Mutating a minibinder against an HTH LytTR-type domain-containing protein

The target is an HTH LytTR-type domain-containing protein from Gammaproteobacteria.

Target sequence: MINEHGLLAIKTEPGKITLIENPSVILLRAAGNYVELFFDDGRLLHRATLQSMLGKMPEYFVQVHRSYVVNLKHLKHIQSELGRYTECIMSDGQQIPIGPQFRSLLMMRLGLQSED

Starting minibinder sequence: SPPLTAEELMEALRKKLGLSPEEMRKLRRLMRRYLRKRRARRAAAAGDEAAREAAREAGDAVMFYLYRIALRKSGGNTDPLEPYISFFDGVEEQ

Predicted complex (target, then binder):
């Protein structure tokens, strides 16, 4: 039950490793050389890149913007504007922008293929 | 834009986050440690990984502390920290 099957181990203070259940993470936000992990009841800061986090997290985490990775298990809606999907609406109400270069990957992961 | 000095950064954060005297004392302690490690890194050979890691850890300690304060004081809004994160980036490029 540790590290390979649903736990994420991250360093959050000098000398402290925090164990996190992957499904509990709503989204990640890049902040310089750090990534913020968002939960229903808080946030944690970790020195990492979004790409390094994606490499060790389950496939249901998808990058939707240069600065954001979302957990598809917490994705409630995708907003459309002028025929293009522009925002993810998360289970906690946050609105996360979809970058143009990430739109096709997100649609594929959701089983959607938009031609318009 | 020109980088802030450590003193300017701490004063800006004091104002933006409303830091107490106790919080400022700890921030100054952590910042002094970081600046010491960064000076040692600048004096070390470019390949000295121990010096690089020491400076990195000291900078992380400052950032982790500020992040906890921002979460507690601002109802989870850490956006006030965004302009200052790059203050600690220089360690990685030396």
């Amino acid at each position: 039950m540790i590290n390979e099957h649903g736990l994420l181990a991250i360093k959050t203070e000098p000398g402290k490793i925090t164990l996190i259940e992957n499904p509990s993470v709503i989204l990640l936000r890049a902040a310089g050389n750090y990534v913020e992990l968002f939960f229903d009841d808080g946030r944690l800061l970790h020195r990492a890149t979004l790409q390094s986090m994606l490499g060790k997290m389950p496939e249901y985490f998808v990058q939707v913007h240069r600065s954001y990775v979302v957990n598809l298990k917490h994705l409630k809606h995708i907003q459309s504007e002028l025929g293009r999907y522009t925002e993810c609406i998360m289970s906690d109400g946050q609105q996360i922008p979809i970058g143009p270069q990430f739109r096709s990957l997100l649609m594929m992961r959701l089983g959607l293929q938009s031609e318009d | 834009s020109p980088p802030l000095t450590a003193e300017e950064l701490m004063e800006a954060l004091r104002k933006k986050l409303g830091l107490s005297p106790e919080e400022m004392r700890k921030l100054r302690r952590l910042m002094r440690r970081y600046l010491r490690k960064r000076r040692a890194r600048r004096a070390a050979a470019a390949g000295d990984e121990a010096a690089r890691e020491a400076a990195r850890e000291a900078g992380d300690a400052v950032m982790f502390y500020l992040y906890r304060i921002a979460l507690r004081k601002s109802g989870g809004n850490t956006d006030p920290l965004e302009p200052y994160i790059s203050f600690f980036d220089g360690v990685e490029e030396q």

Every structure and every verdict on binding here comes from computation, and none has been measured.

What happens when p.Leu71Asp puts a short acidic side chain on the binder's third helix? The predicted effect is negative. Leu71 rests against target Arg43, and although aspartate might seem a natural partner for arginine, the mutant cannot be placed reliably on the target. Losing leucine's nonpolar contact may be the cost. The starting design remains the parent sequence, the one on which the next mutation is made.

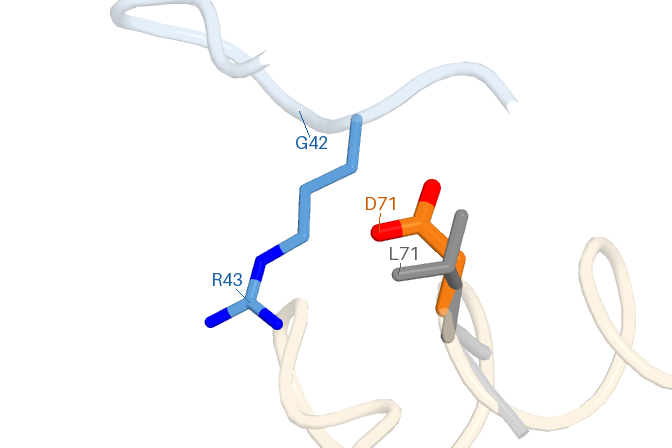
Binder mutation p.Leu71Asp, with the old side chain in gray, the new one in orange, and target Gly42 and Arg43 in blue. Dashes in these pictures mark polar contacts in a single prediction; the text follows the consensus of the predictions, so the two can differ.

How does aspartate fare in a binder loop, as p.Gly76Asp? The predicted effect is neutral. Gly76 hydrogen-bonds to target Arg43 through its backbone, and Asp76 does the same. A backbone bond needs no particular side chain, which probably explains the tolerance. The mutation is not kept.

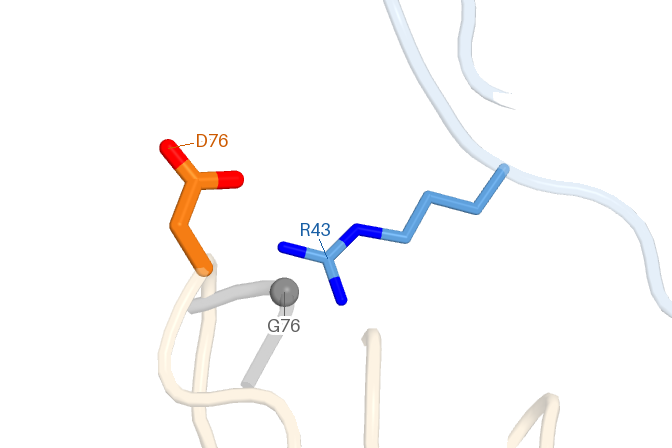
Binder mutation p.Gly76Asp beside target Arg43.

Does lengthening an acid on the fourth helix, with p.Asp89Glu, make a difference? This design is predicted to bind about as tightly as the parent sequence, which stays in place. Asp89 forms a hydrogen bond with target Asn33, whereas glutamate only grazes that residue. The bond therefore seems to contribute little.

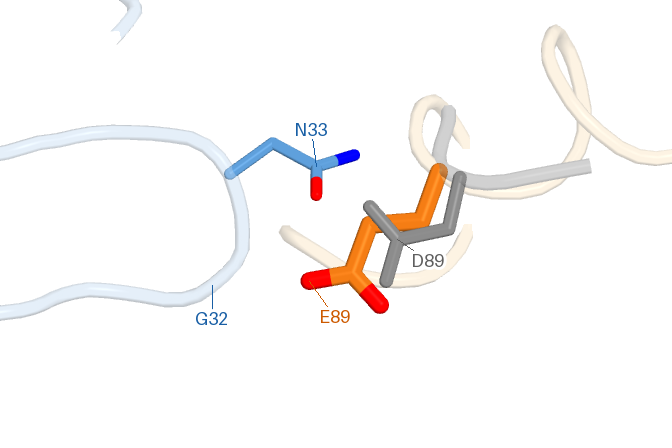
Binder mutation p.Asp89Glu near target Gly32 and Asn33.

What about an aromatic ring on the third helix, through p.Leu71Phe? The result is a poorer predicted binder, and it is set aside. Where leucine lies against target Arg43, phenylalanine yields no trustworthy bound arrangement to inspect. Since both a small acid and a large hydrophobe do worse here, leucine's size and shape may matter as well as its nonpolar character.

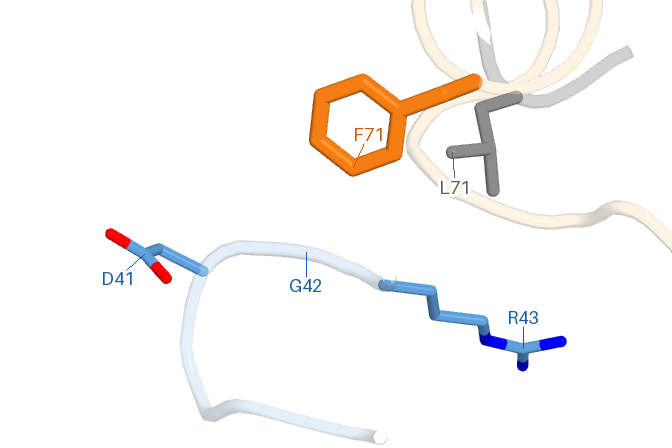
Binder mutation p.Leu71Phe with target Asp41, Gly42 and Arg43.

What follows when p.Tyr67Met exchanges a ring on the same helix for a flexible chain? The design is predicted to bind far more weakly. Tyr67 hydrogen-bonds to target Glu36 and lies across the strand residues Arg43, Leu44 and Leu45. With methionine, no dependable model of the complex emerges. Methionine has neither the hydroxyl nor the broad, flat face, and either loss could be responsible. Tyrosine stays.

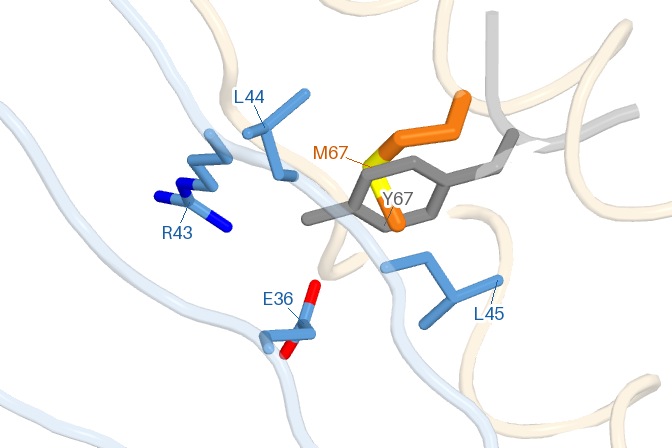
Binder mutation p.Tyr67Met among target Glu36, Arg43, Leu44 and Leu45.

How does the third helix take a long, basic side chain, as in p.Ala61Lys? Predicted binding is essentially unchanged. Alanine touches Pro14 in a target loop, and lysine keeps that contact without finding a partner for its charge. There seems to be spare room here but no reward for this way of filling it, so the parent sequence keeps alanine.

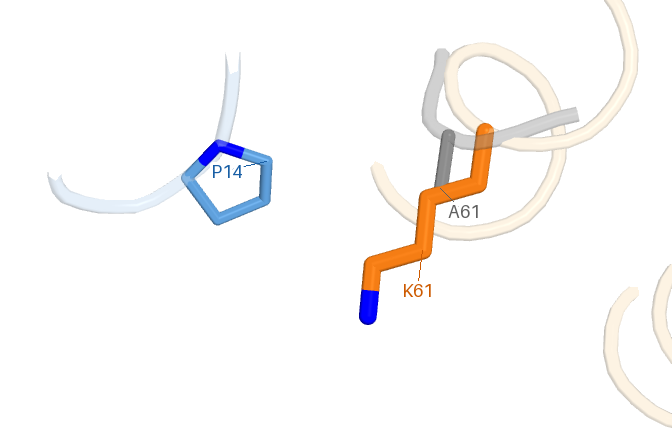
Binder mutation p.Ala61Lys next to target Pro14.

What if p.Asp89Ser removes a charge from the fourth helix? The predicted effect is neutral, and the mutation is not adopted. Aspartate's hydrogen bond to target Asn33 gives way to one from the backbone of Ser89, which also nestles against Asn33. With aspartate, glutamate and serine all faring alike, this position looks permissive.

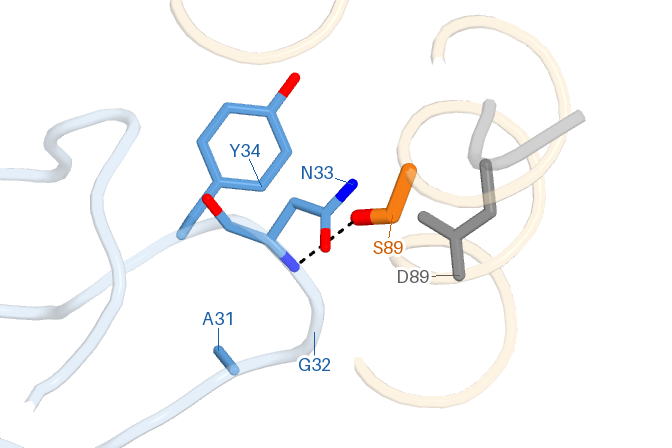
Binder mutation p.Asp89Ser with target Ala31, Gly32, Asn33 and Tyr34.

What comes of p.Gly59Glu, which adds an acidic side chain to the third helix? This design is predicted to bind more tightly. Glycine hardly reaches target Tyr34, while glutamate forms a salt bridge with target Arg47. Elsewhere, binder Ile85 loses contact with Tyr34, and binder Asp89 loses its hydrogen bond to target Asn33. The new charge pair plausibly outweighs those losses, and glutamate also suits a helix better than glycine does. This design becomes the parent sequence.

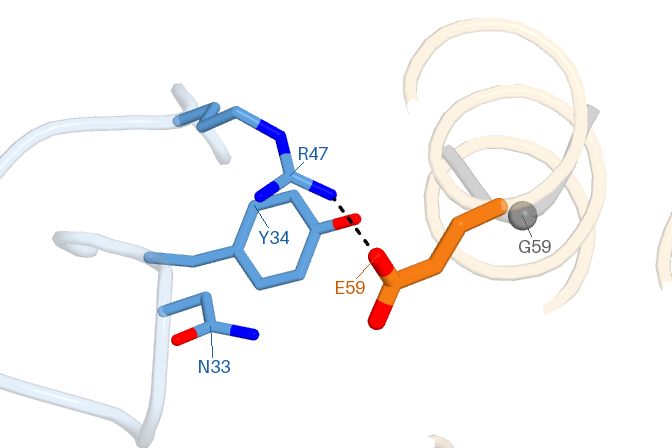
Binder mutation p.Gly59Glu with target Asn33, Tyr34 and Arg47.

Does an extra methyl group in a binder loop, from p.Ser20Thr, change anything? The design is neither a better nor a poorer predicted binder. Serine has no lasting contact with the target, and threonine makes none either, so the interface presumably does not feel the swap. Ser20 is retained.

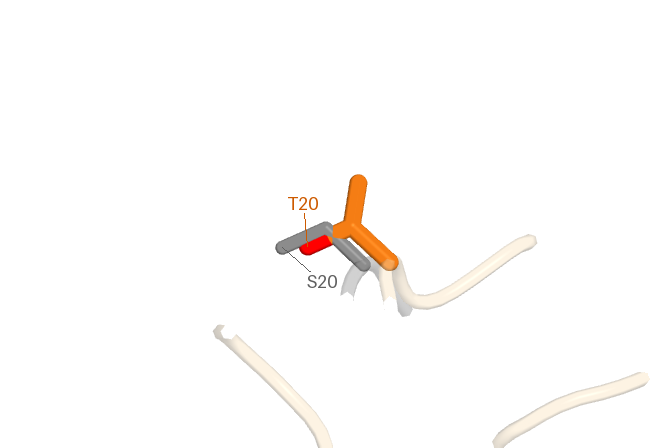
Binder mutation p.Ser20Thr, with no target residue near enough to be drawn.

And what does a hydroxyl do when p.Phe64Tyr adds it to a ring on the third helix? The predicted effect is neutral. In the parent sequence, Phe64 sits against target Thr12, Glu13, Pro14 and Leu45. Tyrosine keeps those neighbours and also meets target Tyr34, but gains no hydrogen bond. The shared ring probably does the useful work, and phenylalanine stays.

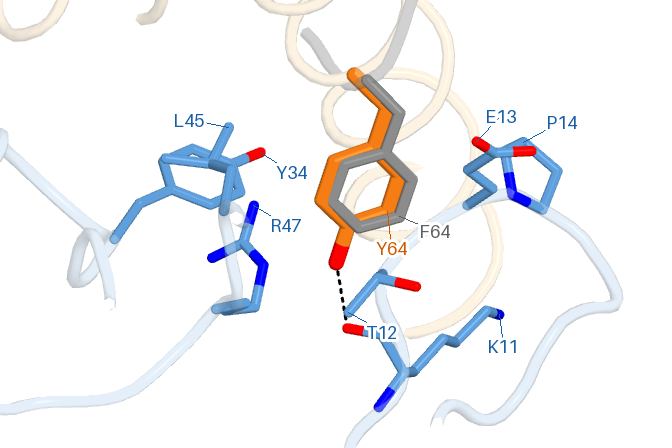
Binder mutation p.Phe64Tyr among target Thr12, Glu13, Pro14, Tyr34 and Leu45.

How does the binder respond when p.Tyr67Arg brings a positive charge to that helix? It is predicted to bind more weakly, and the mutation is dropped. Arginine still lies against target Leu44 and Leu45 and bonds to the backbone of Arg43, but tyrosine's hydrogen bond to Glu36 and its packing against Glu36 and Arg43 are gone. Binder Thr78 also loses a hydrogen bond to Arg43, while binder Glu59 and Glu82 settle against target Tyr34 and Arg29, respectively. Together with the methionine result, this suggests that the site favors a ring bearing a hydroxyl.

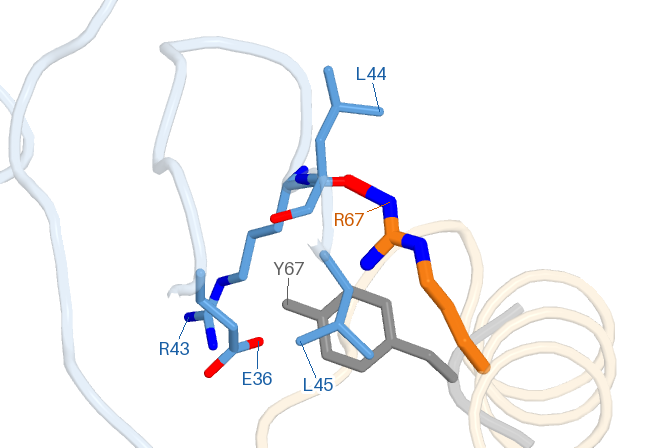
Binder mutation p.Tyr67Arg among target Glu36, Arg43, Leu44 and Leu45.

What happens when p.Glu57Tyr trades an acid on the third helix for an aromatic residue? Predicted binding stays about level. Glu57 pairs with target Lys11 in the starting design, but has no persistent target contact in the current parent sequence. Tyrosine reaches target Pro14, apparently to little benefit, and is not carried forward.

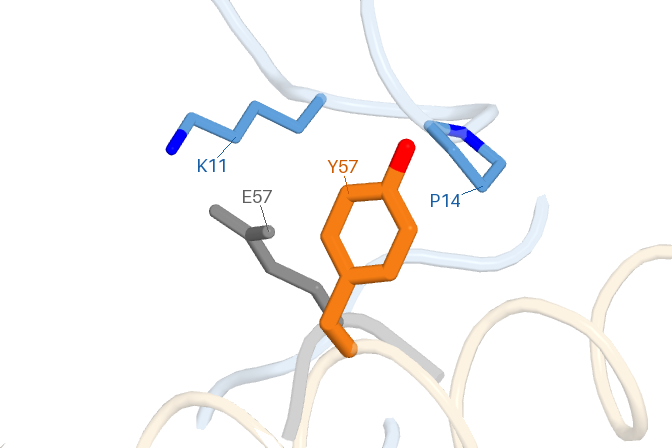
Binder mutation p.Glu57Tyr near target Lys11 and Pro14.

Does it matter if p.Arg56Lys swaps one basic residue for another on this helix? The design is a comparable predicted binder, so arginine remains. Binder Arg56 leans on target Arg47, bringing like charges close together. Lysine keeps the packing without that close approach of charges, and binder Glu59 gains contact with target Tyr34. Any relief from repulsion seems too small to count.

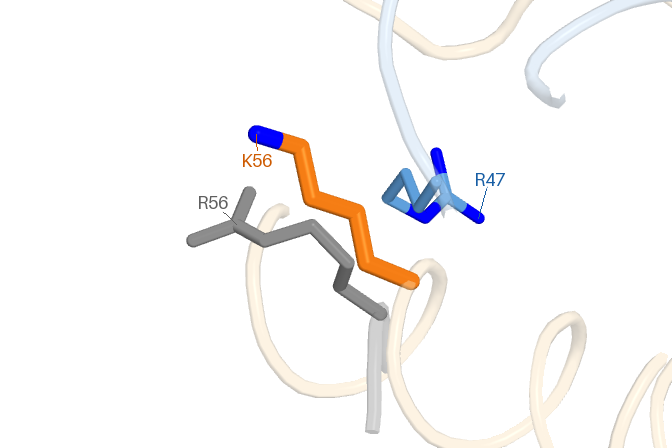
Binder mutation p.Arg56Lys beside target Arg47.

What does a charge reversal on the third helix, p.Glu59Arg, bring? The predicted effect is negative. Arginine hydrogen-bonds to target Tyr34 and rests against it, but the salt bridge to target Arg47 disappears. Glutamate outperforms both glycine and arginine, which suggests that its negative charge matters beyond simply filling space or favoring a helix. The parent sequence keeps Glu59.

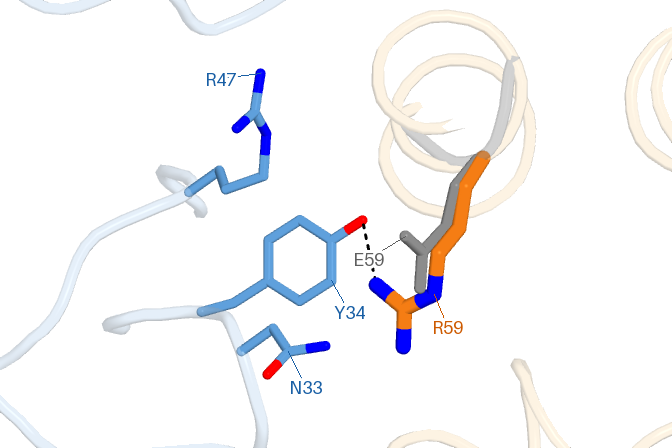
Binder mutation p.Glu59Arg with target Asn33, Tyr34 and Arg47.

How does an imidazole ring fare on the fourth helix, through p.Glu82His? The design is a far better predicted binder. Glutamate only brushes target Arg29, despite their opposite charges. Histidine fits against Arg29 and Ala31 and hydrogen-bonds to the backbone of Ala30 on the same target strand, while binder Thr78 gains packing against target Arg43. A compact ring with polar nitrogens seems well suited to lying on this strand and bonding to it at once. His82 joins Glu59 in the parent sequence.

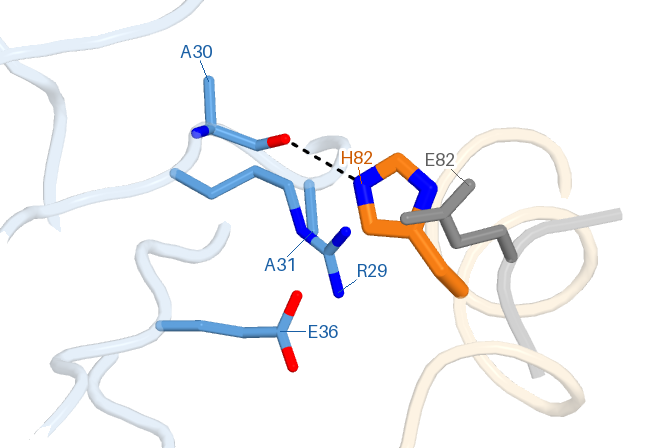
Binder mutation p.Glu82His with target Arg29, Ala30, Ala31 and Glu36.

What is the effect of p.Met63Ile, which puts a branched hydrophobe on the third helix? The predicted effect is positive. Both side chains press against target Tyr34, while neighbouring binder Phe64 gains contact with Tyr34 and leaves target Pro14. The stiffer isoleucine may help organize the packing around Tyr34, although the contacts alone do not settle the cause. Ile63 is carried into the parent sequence.

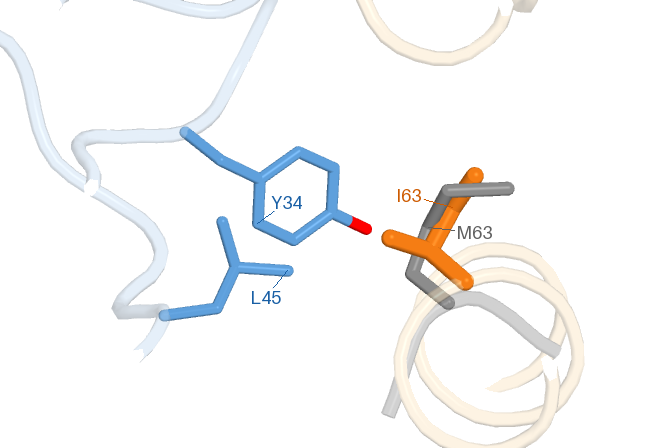
Binder mutation p.Met63Ile beside target Tyr34 and Leu45.

What happens when p.Thr78Phe replaces a small polar residue on the fourth helix with an aromatic one? The design is predicted to bind much more weakly. Thr78 hydrogen-bonds to target Glu36 and Arg43 and sits snugly against Arg43, whereas phenylalanine merely rests on Glu36. Binder Glu59 also loses the hydrogen bond to target Asn33 and the contact with Tyr34 that it has in the parent sequence, though binder Gly76 regains its backbone bond to Arg43. A bulky nonpolar ring probably leaves this charged patch unsatisfied and shifts the binder. Threonine stays.

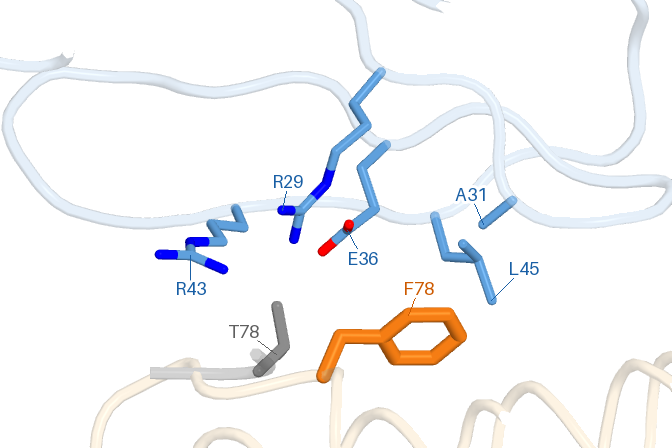
Binder mutation p.Thr78Phe among target Arg29, Ala31, Glu36, Arg43 and Leu45.

The best design overall carries p.Gly59Glu, p.Met63Ile and p.Glu82His. Its interface is modelled with confidence, and it is predicted to bind far more tightly than the starting design.

Final sequence: SPPLTAEELMEALRKKLGLSPEEMRKLRRLMRRYLRKRRARRAAAAGDEAAREAAREAEDAVIFYLYRIALRKSGGNTDPLHPYISFFDGVEEQ

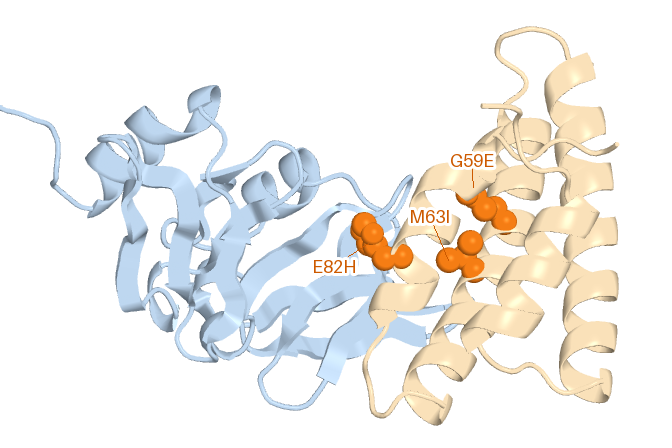
The whole final complex, with the target in pale blue, the binder in pale orange, and the side chains that differ from the start as orange spheres.

What, then, does this target want from a binder? The predictions favor nonpolar packing over its strands, bordered by matching charges. On the binder's third helix, that means a branched hydrophobe at position 63 against target Tyr34, an aromatic ring at 64 against Thr12, Glu13, Tyr34 and Leu45, and tyrosine at 67 to cover Leu44 and Leu45 while bonding to Glu36. An acid at binder position 59 pairs with target Arg47. On the fourth helix, the predictions favor a small hydroxyl-bearing residue at 78 for target Glu36 and Arg43, and histidine at 82 along the target strand from Arg29 to Ala31.

The final model also has salt bridges from binder Asp60 to target Arg47, from binder Arg68 to target Glu13, and from binder Asp79 to target Arg29 and Arg43. Binder Ile85 lies against target Ala31 and Tyr34. These binder positions are never mutated, so their individual worth is untested.

The predictions argue against replacing binder Tyr67 with a flexible chain, exchanging Leu71 for an acid or a ring, putting a bulky hydrophobe at 78, or placing a positive charge at 59. They are largely indifferent to the mutations tried at binder positions 20, 56, 57, 61, 76 and 89, so an added contact alone is no assurance of tighter predicted binding.